# Minibinder variants against an Anopheles (Cellia) MD-2-related protein

The target is the MD-2-related lipid-recognition domain-containing protein from Cellia.

Target sequence: MHCIRAPYKVSQLDLCQMEQFPNGTVGLNISLTIPKVLNYIGIVVKTFYKYTTYRPFMIDWSIEYCQTARSRNLSPPSVVIMKIIEQSLPEYSYPCPQGNITYNTFWMFEPKYVLQSMPSGSYRMDIFIKDSADNDLIALQIFGAIRKQGLVG

Starting minibinder sequence: SYHSKLSEEDLEVLEFAIKIAGFNYGFSKETVRELRRLVKELIERGKDLEEIMDAILEFVEEVKRQQ

Structure prediction before any mutation:
């Protein structure tokens, strides 16, 4: 679990450090300064499944946060993403405008965010947060494995 | 079947992939049925998980071009 593609053109990543607690919880200690006002925030989620190597998987979603936060009719991917934002970043889940601050958080990707129907296997998840000009504001890469009841025990 | 090289785990991956394809792109019931038929045919032809997943992704890209 780590930041990728740093340094960024339009934001300053002051801290991105993985921390693991004794109970196995893993999080990313993030300090990100965005020195401009944002009225557009692209969120892209791409997943990969490991065969011999990681190859594209079916979850490949793109939403725009500011419009989605105002909308009454959310696409199914938007519902999932917005729920994760509200649960994992409650202090920053307010409507746009965003930016013009330093974001400080210990961001965790919790098991409850995993779709219940996700099959067993090894996964990579890439998350890109972008401005209206397609610049990365922050980009993350998360590796994980899912093991279900009834597999090798 | 003796034609299938797929484990129960592999079949779960394929079922998830079909469902998520419809979820991601709003496929019609007819389009989902076509995808299920394709996957069934590939299983019966003895294709492995990676080969079938590649076919699903190609199917998705073709449907997206038509939209």

Every structure and outcome described here comes from computation, and none has been measured in an experiment.

## The first helix and the start of the second

Candidate 1 combines the binder replacements Glu9→Met and Phe23→Trp, and its predicted binding is about the same as that of the parent, the best design so far. Both positions lie in the first helix. Met9 rests against target Ser120, as the glutamate does. Phe23 lies against target Trp61, Pro76 and Pro77, whereas the bulkier tryptophan keeps Trp61 and Pro76 but loses Pro77. Elsewhere, binder Leu57 gains contact with target Pro56. The two replacements may each be neutral or may offset one another, and neither is kept.

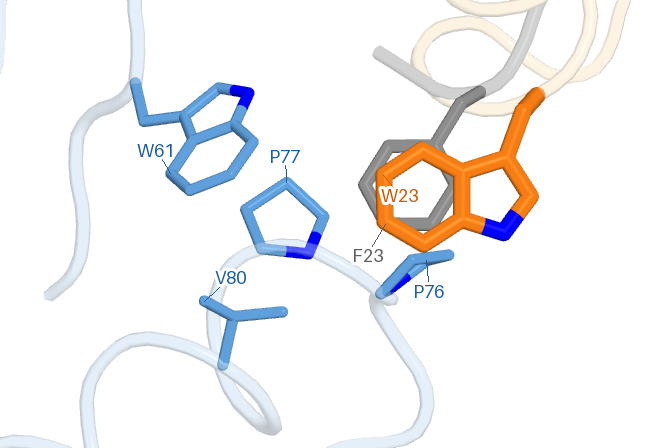
Binder Phe23→Trp is shown with the old side chain in gray, the new one in orange, and target Trp61, Pro76, Pro77 and Val80 in blue. Only one of the repeated predictions is pictured each time, with dashes for its possible hydrogen bonds; the text counts only contacts that most of the models share.

Candidate 2 carries Ala21→Met and is expected to be a much weaker binder. In the parent, this first-helix alanine only grazes target Met58. The variant cannot be placed on the target with confidence, so its contacts are unknown. A plausible inference is that the space beside target Met58 accommodates a methyl group but not a long side chain.

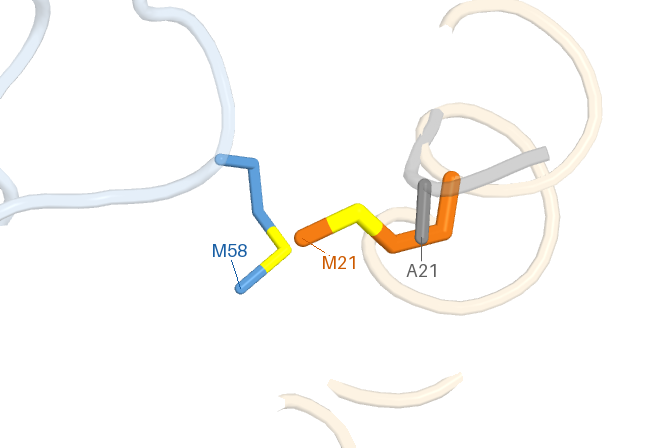
Binder Ala21→Met is shown beside target Met58.

In candidate 3, Lys29→Pro leaves predicted binding essentially unchanged. The position is in the binder's second helix, and neither residue makes a consistent contact with the target. Proline restricts the backbone and often disrupts helices, but it appears to be tolerated here. The parent keeps its lysine.

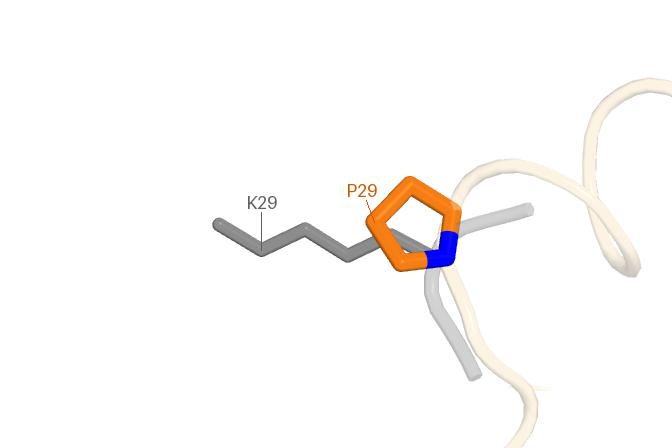
Binder Lys29→Pro is shown, with no target residue near enough to be drawn.

## The surface around target Phe57 and Met58

Candidate 4 introduces Val60→Ile and is expected to bind about as well as the parent. Valine and isoleucine at this third-helix position both make only glancing contact with target Met58, so the extra carbon seems to add little useful packing. A salt bridge appears elsewhere, between binder Glu12 and target Lys148, without a net predicted benefit. The replacement is not retained.

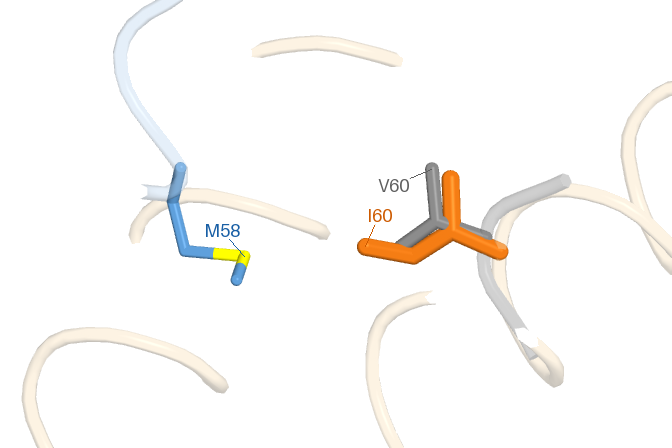
Binder Val60→Ile is shown with target Met58.

Met53→Leu, in candidate 5, is predicted to diminish binding. From the third helix, binder Met53 reaches target Tyr51, Phe57 and Met58, while the leucine variant has no reliably modelled binding arrangement. Leucine is also hydrophobic, but it is shorter and branched. The flexible, unbranched methionine probably fits among these aromatic and sulfur-containing side chains in a way that leucine cannot.

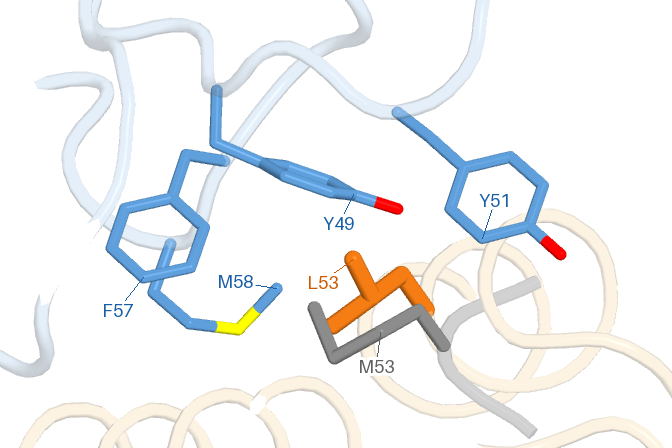
Binder Met53→Leu is shown among target Tyr49, Tyr51, Phe57 and Met58.

With Ala17→Val, candidate 6 is expected to be a weaker binder. The alanine sits in the first helix, directly against target Met58. The valine variant's position on the target is too uncertain for contacts to be assigned. Valine branches close to the backbone, and that bulk may prevent the helix from settling against the target. The starting design remains the parent.

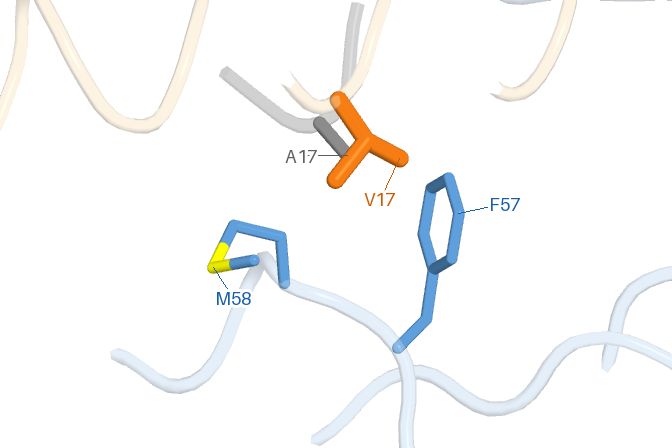
Binder Ala17→Val is shown with target Phe57 and Met58.

Candidate 7 pairs Ile20→Met with Leu57→Phe, a combination predicted to boost binding. In the first helix, Met20 keeps the contact that isoleucine makes with target Met58. In the third, Leu57 touches only target Met58, whereas the new phenylalanine spreads across target Pro56, Phe57 and Met58. A broad ring is well suited to covering such a nonpolar patch, which offers a likely explanation, although the gain cannot be assigned to either replacement alone. Both are carried forward in the new parent.

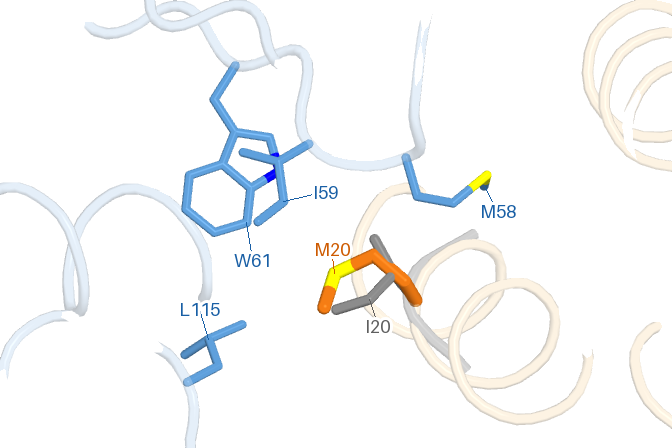
Binder Ile20→Met is shown with target Met58, Ile59, Trp61 and Leu115.

Candidate 8 makes the replacement Asn24→Asp and is expected to bind more weakly than this parent. Asn24, in the first helix, forms hydrogen bonds with the backbone of target Met58 and with target Trp61, against which it also rests. Aspartate preserves the Trp61 interactions but loses the backbone bond. The asparagine amide can both donate and accept hydrogen bonds, while a charged carboxylate can only accept them. The loss of a donor probably explains the result, perhaps together with the cost of placing a charge beside nonpolar residues.

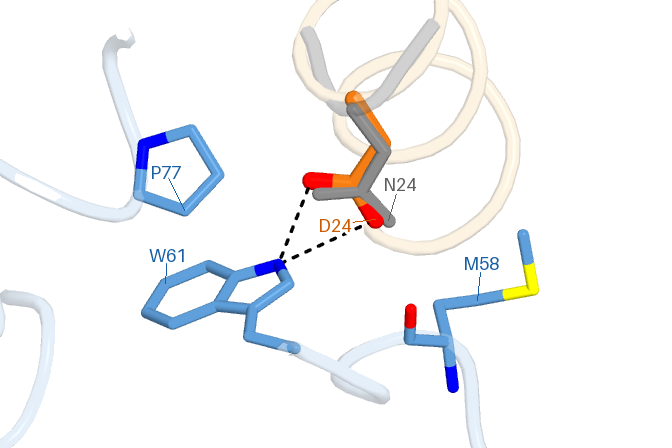
Binder Asn24→Asp is shown with target Met58, Trp61 and Pro77.

For candidate 9, Ala17→Ile is predicted to diminish binding sharply. The parent's alanine lies against target Met58, and the isoleucine variant yields no dependable model of the complex. Isoleucine shares the branching of valine and is larger still, so the result strengthens the inference that this first-helix position has little room.

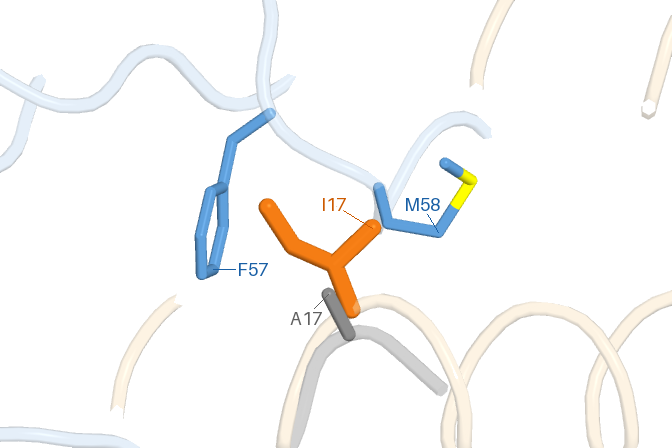
Binder Ala17→Ile is shown beside target Phe57 and Met58.

Candidate 10, with binder Phe57→Met, is expected to be a weaker binder. The methionine retains contact with target Met58 but gives up target Pro56 and Phe57, returning to the narrow footprint that leucine has in the starting design. This supports a role for the aromatic ring at this third-helix position, though it does not establish what Met20 contributes. The phenylalanine stays.

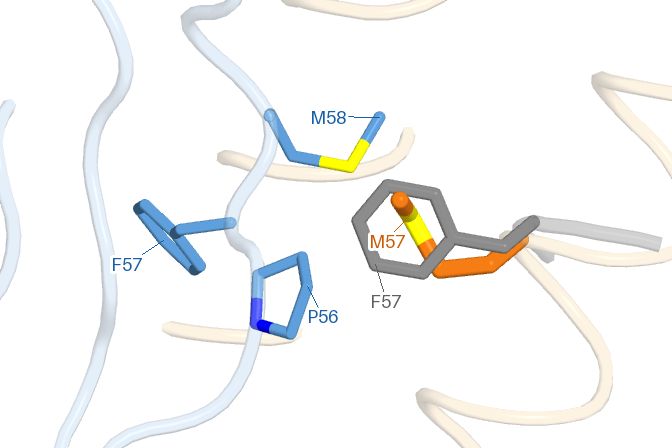
Binder Phe57→Met is shown with target Pro56, Phe57 and Met58.

## The interface edges at target Pro76 and Arg55

Gly26→Glu, in candidate 11, is predicted to boost binding. The glycine, in the loop after the binder's first helix, has no persistent contact with the target, while the glutamate reaches target Pro76. No salt bridge appears, so the benefit may come from the side chain's methylene groups lying against the proline ring, or from a less flexible loop. Contact with target Met58 also shifts, being gained by binder Phe16 and lost by binder Met53. This candidate becomes the parent.

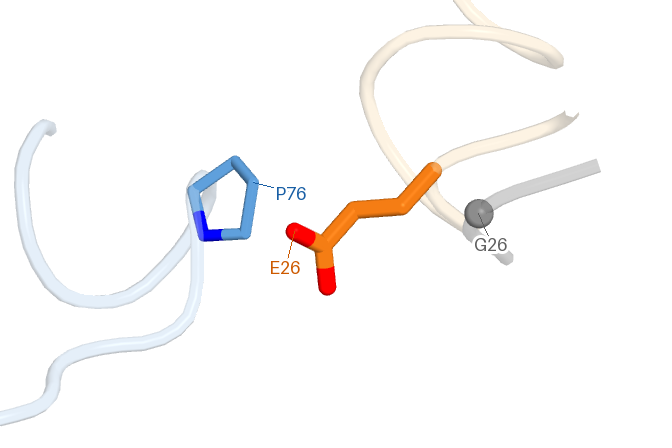
Binder Gly26→Glu is shown with target Pro76.

Candidate 12 carries Glu50→Asp and is expected to be a far weaker binder. In the third helix, Glu50 lies against target Tyr51 and forms a salt bridge with target Arg55. Aspartate keeps the salt bridge and rests on the arginine, but no longer reaches Tyr51. Binder Phe57 also loses its contact with target Phe57. Charge alone therefore seems insufficient: the additional methylene of glutamate may let the ion pair form at a distance that preserves the surrounding aromatic packing.

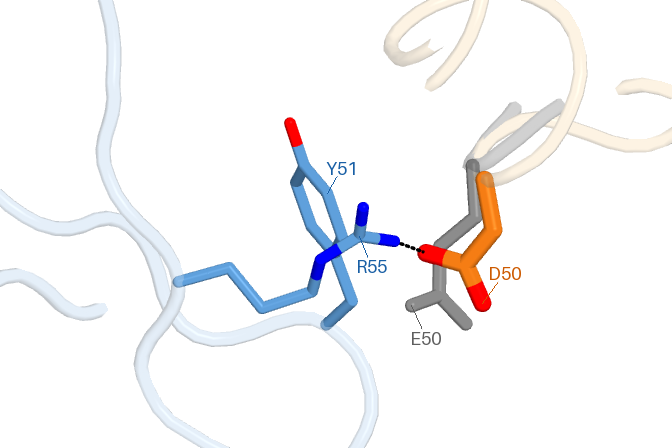
Binder Glu50→Asp is shown with target Tyr51 and Arg55.

## The first helix and the neighboring core

Candidate 13 introduces Ala17→Ile into the parent containing Glu26, and predicted binding falls steeply. Here the complex can be modelled. Isoleucine touches target Phe57 as well as the Met58 contacted by alanine, and binder Ala21 gains contact with target Met58. However, binder Val13 and Met53 both lose target Phe57, and binder Phe16 loses target Met58. The larger side chain appears to act as a wedge, making contacts of its own while displacing those of its neighbors.

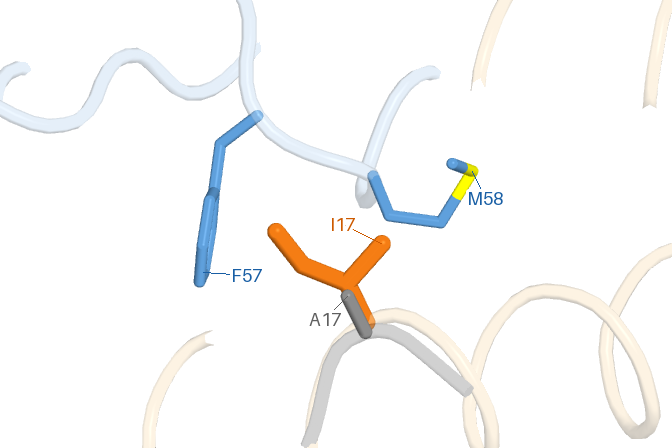
Binder Ala17→Ile is shown with target Phe57 and Met58.

In candidate 14, Phe23→Tyr is predicted to diminish binding. Both rings lie against target Pro76 and Val80, and the tyrosine adds a hydrogen bond to the backbone of Pro76. The contacts thus do not explain the decline. One possibility is that the new bond fails to repay the cost of removing water from the hydroxyl group. The parent retains Phe23.

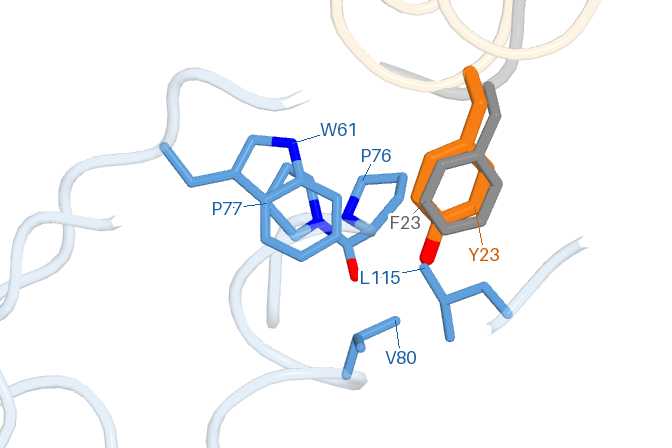
Binder Phe23→Tyr is shown with target Trp61, Pro76, Pro77, Val80 and Leu115.

Candidate 15, bearing Ile52→Thr, shows no appreciable change in predicted binding. Neither side chain at this third-helix position engages the target consistently. Binder Phe23 picks up a contact with target Leu115, to no evident advantage. The interface seems to tolerate a smaller, more polar residue here, and the replacement is not carried forward.

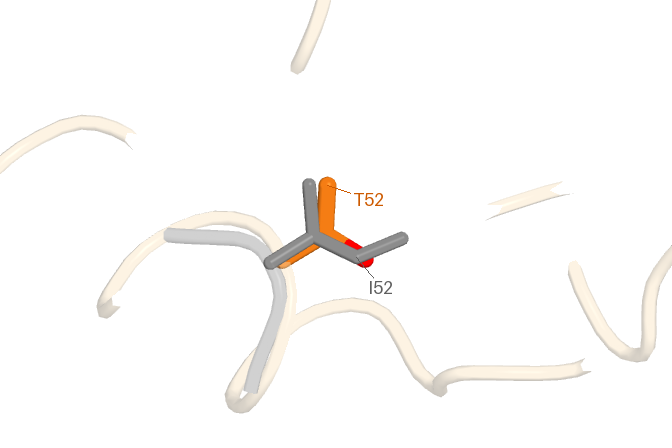
Binder Ile52→Thr is shown, with no target residue within drawing range.

With Ala17→Ser, candidate 16 is expected to be a stronger binder. Serine lies against target Met58 just as alanine does. Binder Met53 regains contact with that methionine, while binder Phe16 loses it. Serine is small and unbranched, consistent with the limited space inferred from valine and isoleucine. No new hydrogen bond to the target appears, however, and the contacts leave its advantage over alanine largely unexplained. Ser17 is incorporated into the parent.

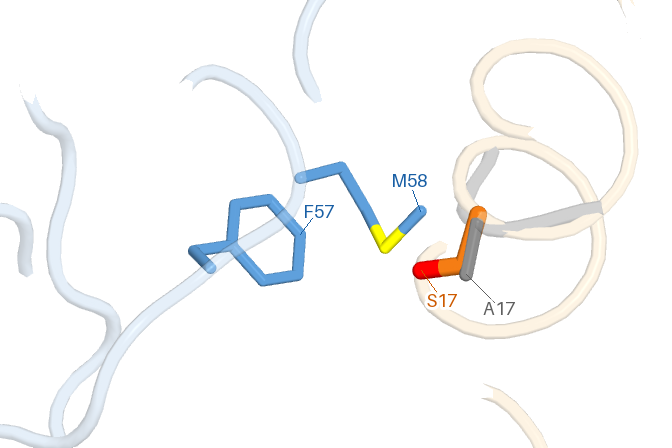
Binder Ala17→Ser is shown with target Phe57 and Met58.

## The third helix opposite target Arg55

Candidate 17 contains Asp54→Tyr, which is predicted to diminish binding. Asp54, one helical turn from binder Glu50, forms its own salt bridge with target Arg55. Tyrosine removes the negative charge and makes no steady contact with the target. An aromatic ring can stack against arginine, but no such interaction is modelled here, so the lost ion pair is the likely cause.

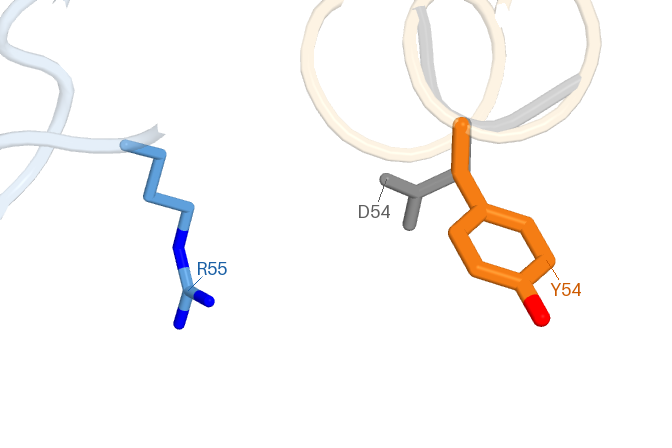
Binder Asp54→Tyr is shown with target Arg55.

Asp54→Glu, in candidate 18, is expected to give a weaker binder. Although glutamate preserves the charge, the salt bridge with target Arg55 disappears and no lasting contact replaces it. The longer, more flexible side chain probably positions its carboxylate less well. Together with the tyrosine result, this suggests that position 54 needs both the charge and the short reach of aspartate, which the parent keeps.

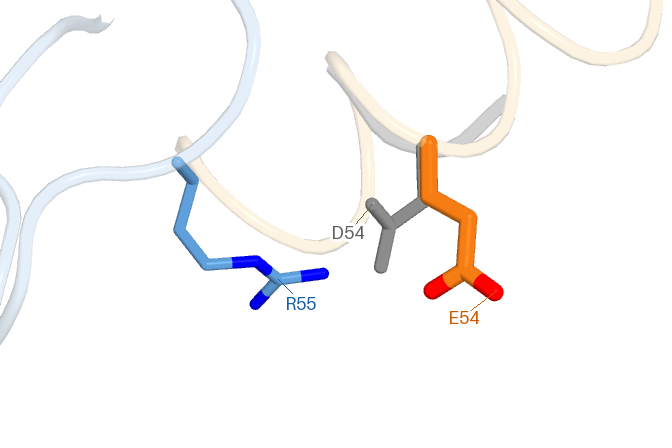
Binder Asp54→Glu is shown beside target Arg55.

## The complete interface

The best design overall is candidate 16, which carries Ala17→Ser, Ile20→Met, Gly26→Glu and Leu57→Phe. It is expected to be a much stronger binder than the starting design, and its interface is modelled with confidence.

Final minibinder sequence: SYHSKLSEEDLEVLEFSIKMAGFNYEFSKETVRELRRLVKELIERGKDLEEIMDAIFEFVEEVKRQQ

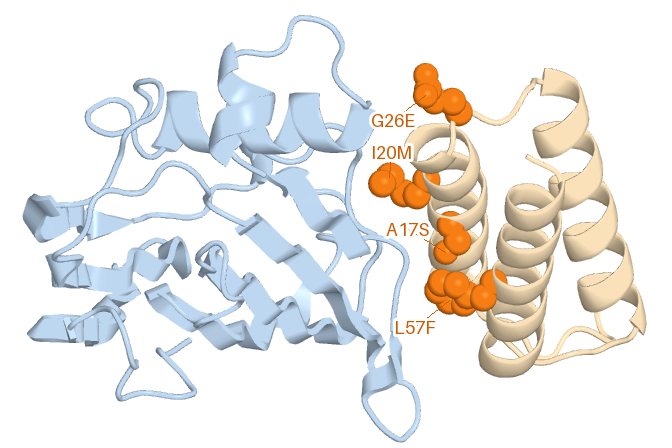
The whole final complex is shown with the target in pale blue, the binder in pale orange, and the side chains that differ from the start as orange spheres.

The predictions favor a binder that surrounds target Phe57 and Met58 with closely fitted, mostly nonpolar side chains. On the third helix, this means a flexible methionine at position 53, which also reaches target Tyr51, and an aromatic ring at 57, which extends to target Pro56. On the first helix, Met20 lies against target Met58 and Trp61, though its benefit is seen only in combination with binder Phe57. Binder Val13 and Phe16 cover target Phe57 and Pro119, and Leu49 adds contact with target Tyr51, but no alternatives are tested at these positions. Small residues are preferred at binder positions 17 and 21, with serine the best of those tried at 17.

Around this center, the predictions favor an asparagine at binder position 24, hydrogen bonded to target Trp61 and the Met58 backbone. Phenylalanine at 23 and glutamate at 26 suit the patch around target Pro76. Target Arg55 is best met by acidic residues of particular lengths, glutamate at binder position 50 and aspartate at 54.

The replacements to avoid, according to the predictions, are branched residues at binder position 17, a long side chain at 21, tyrosine at 23, aspartate at 24, leucine at 53, methionine at 57, and any exchange of the two acid lengths or loss of the charge at 54. Those tried at the peripheral positions 29, 52 and 60 make little predicted difference.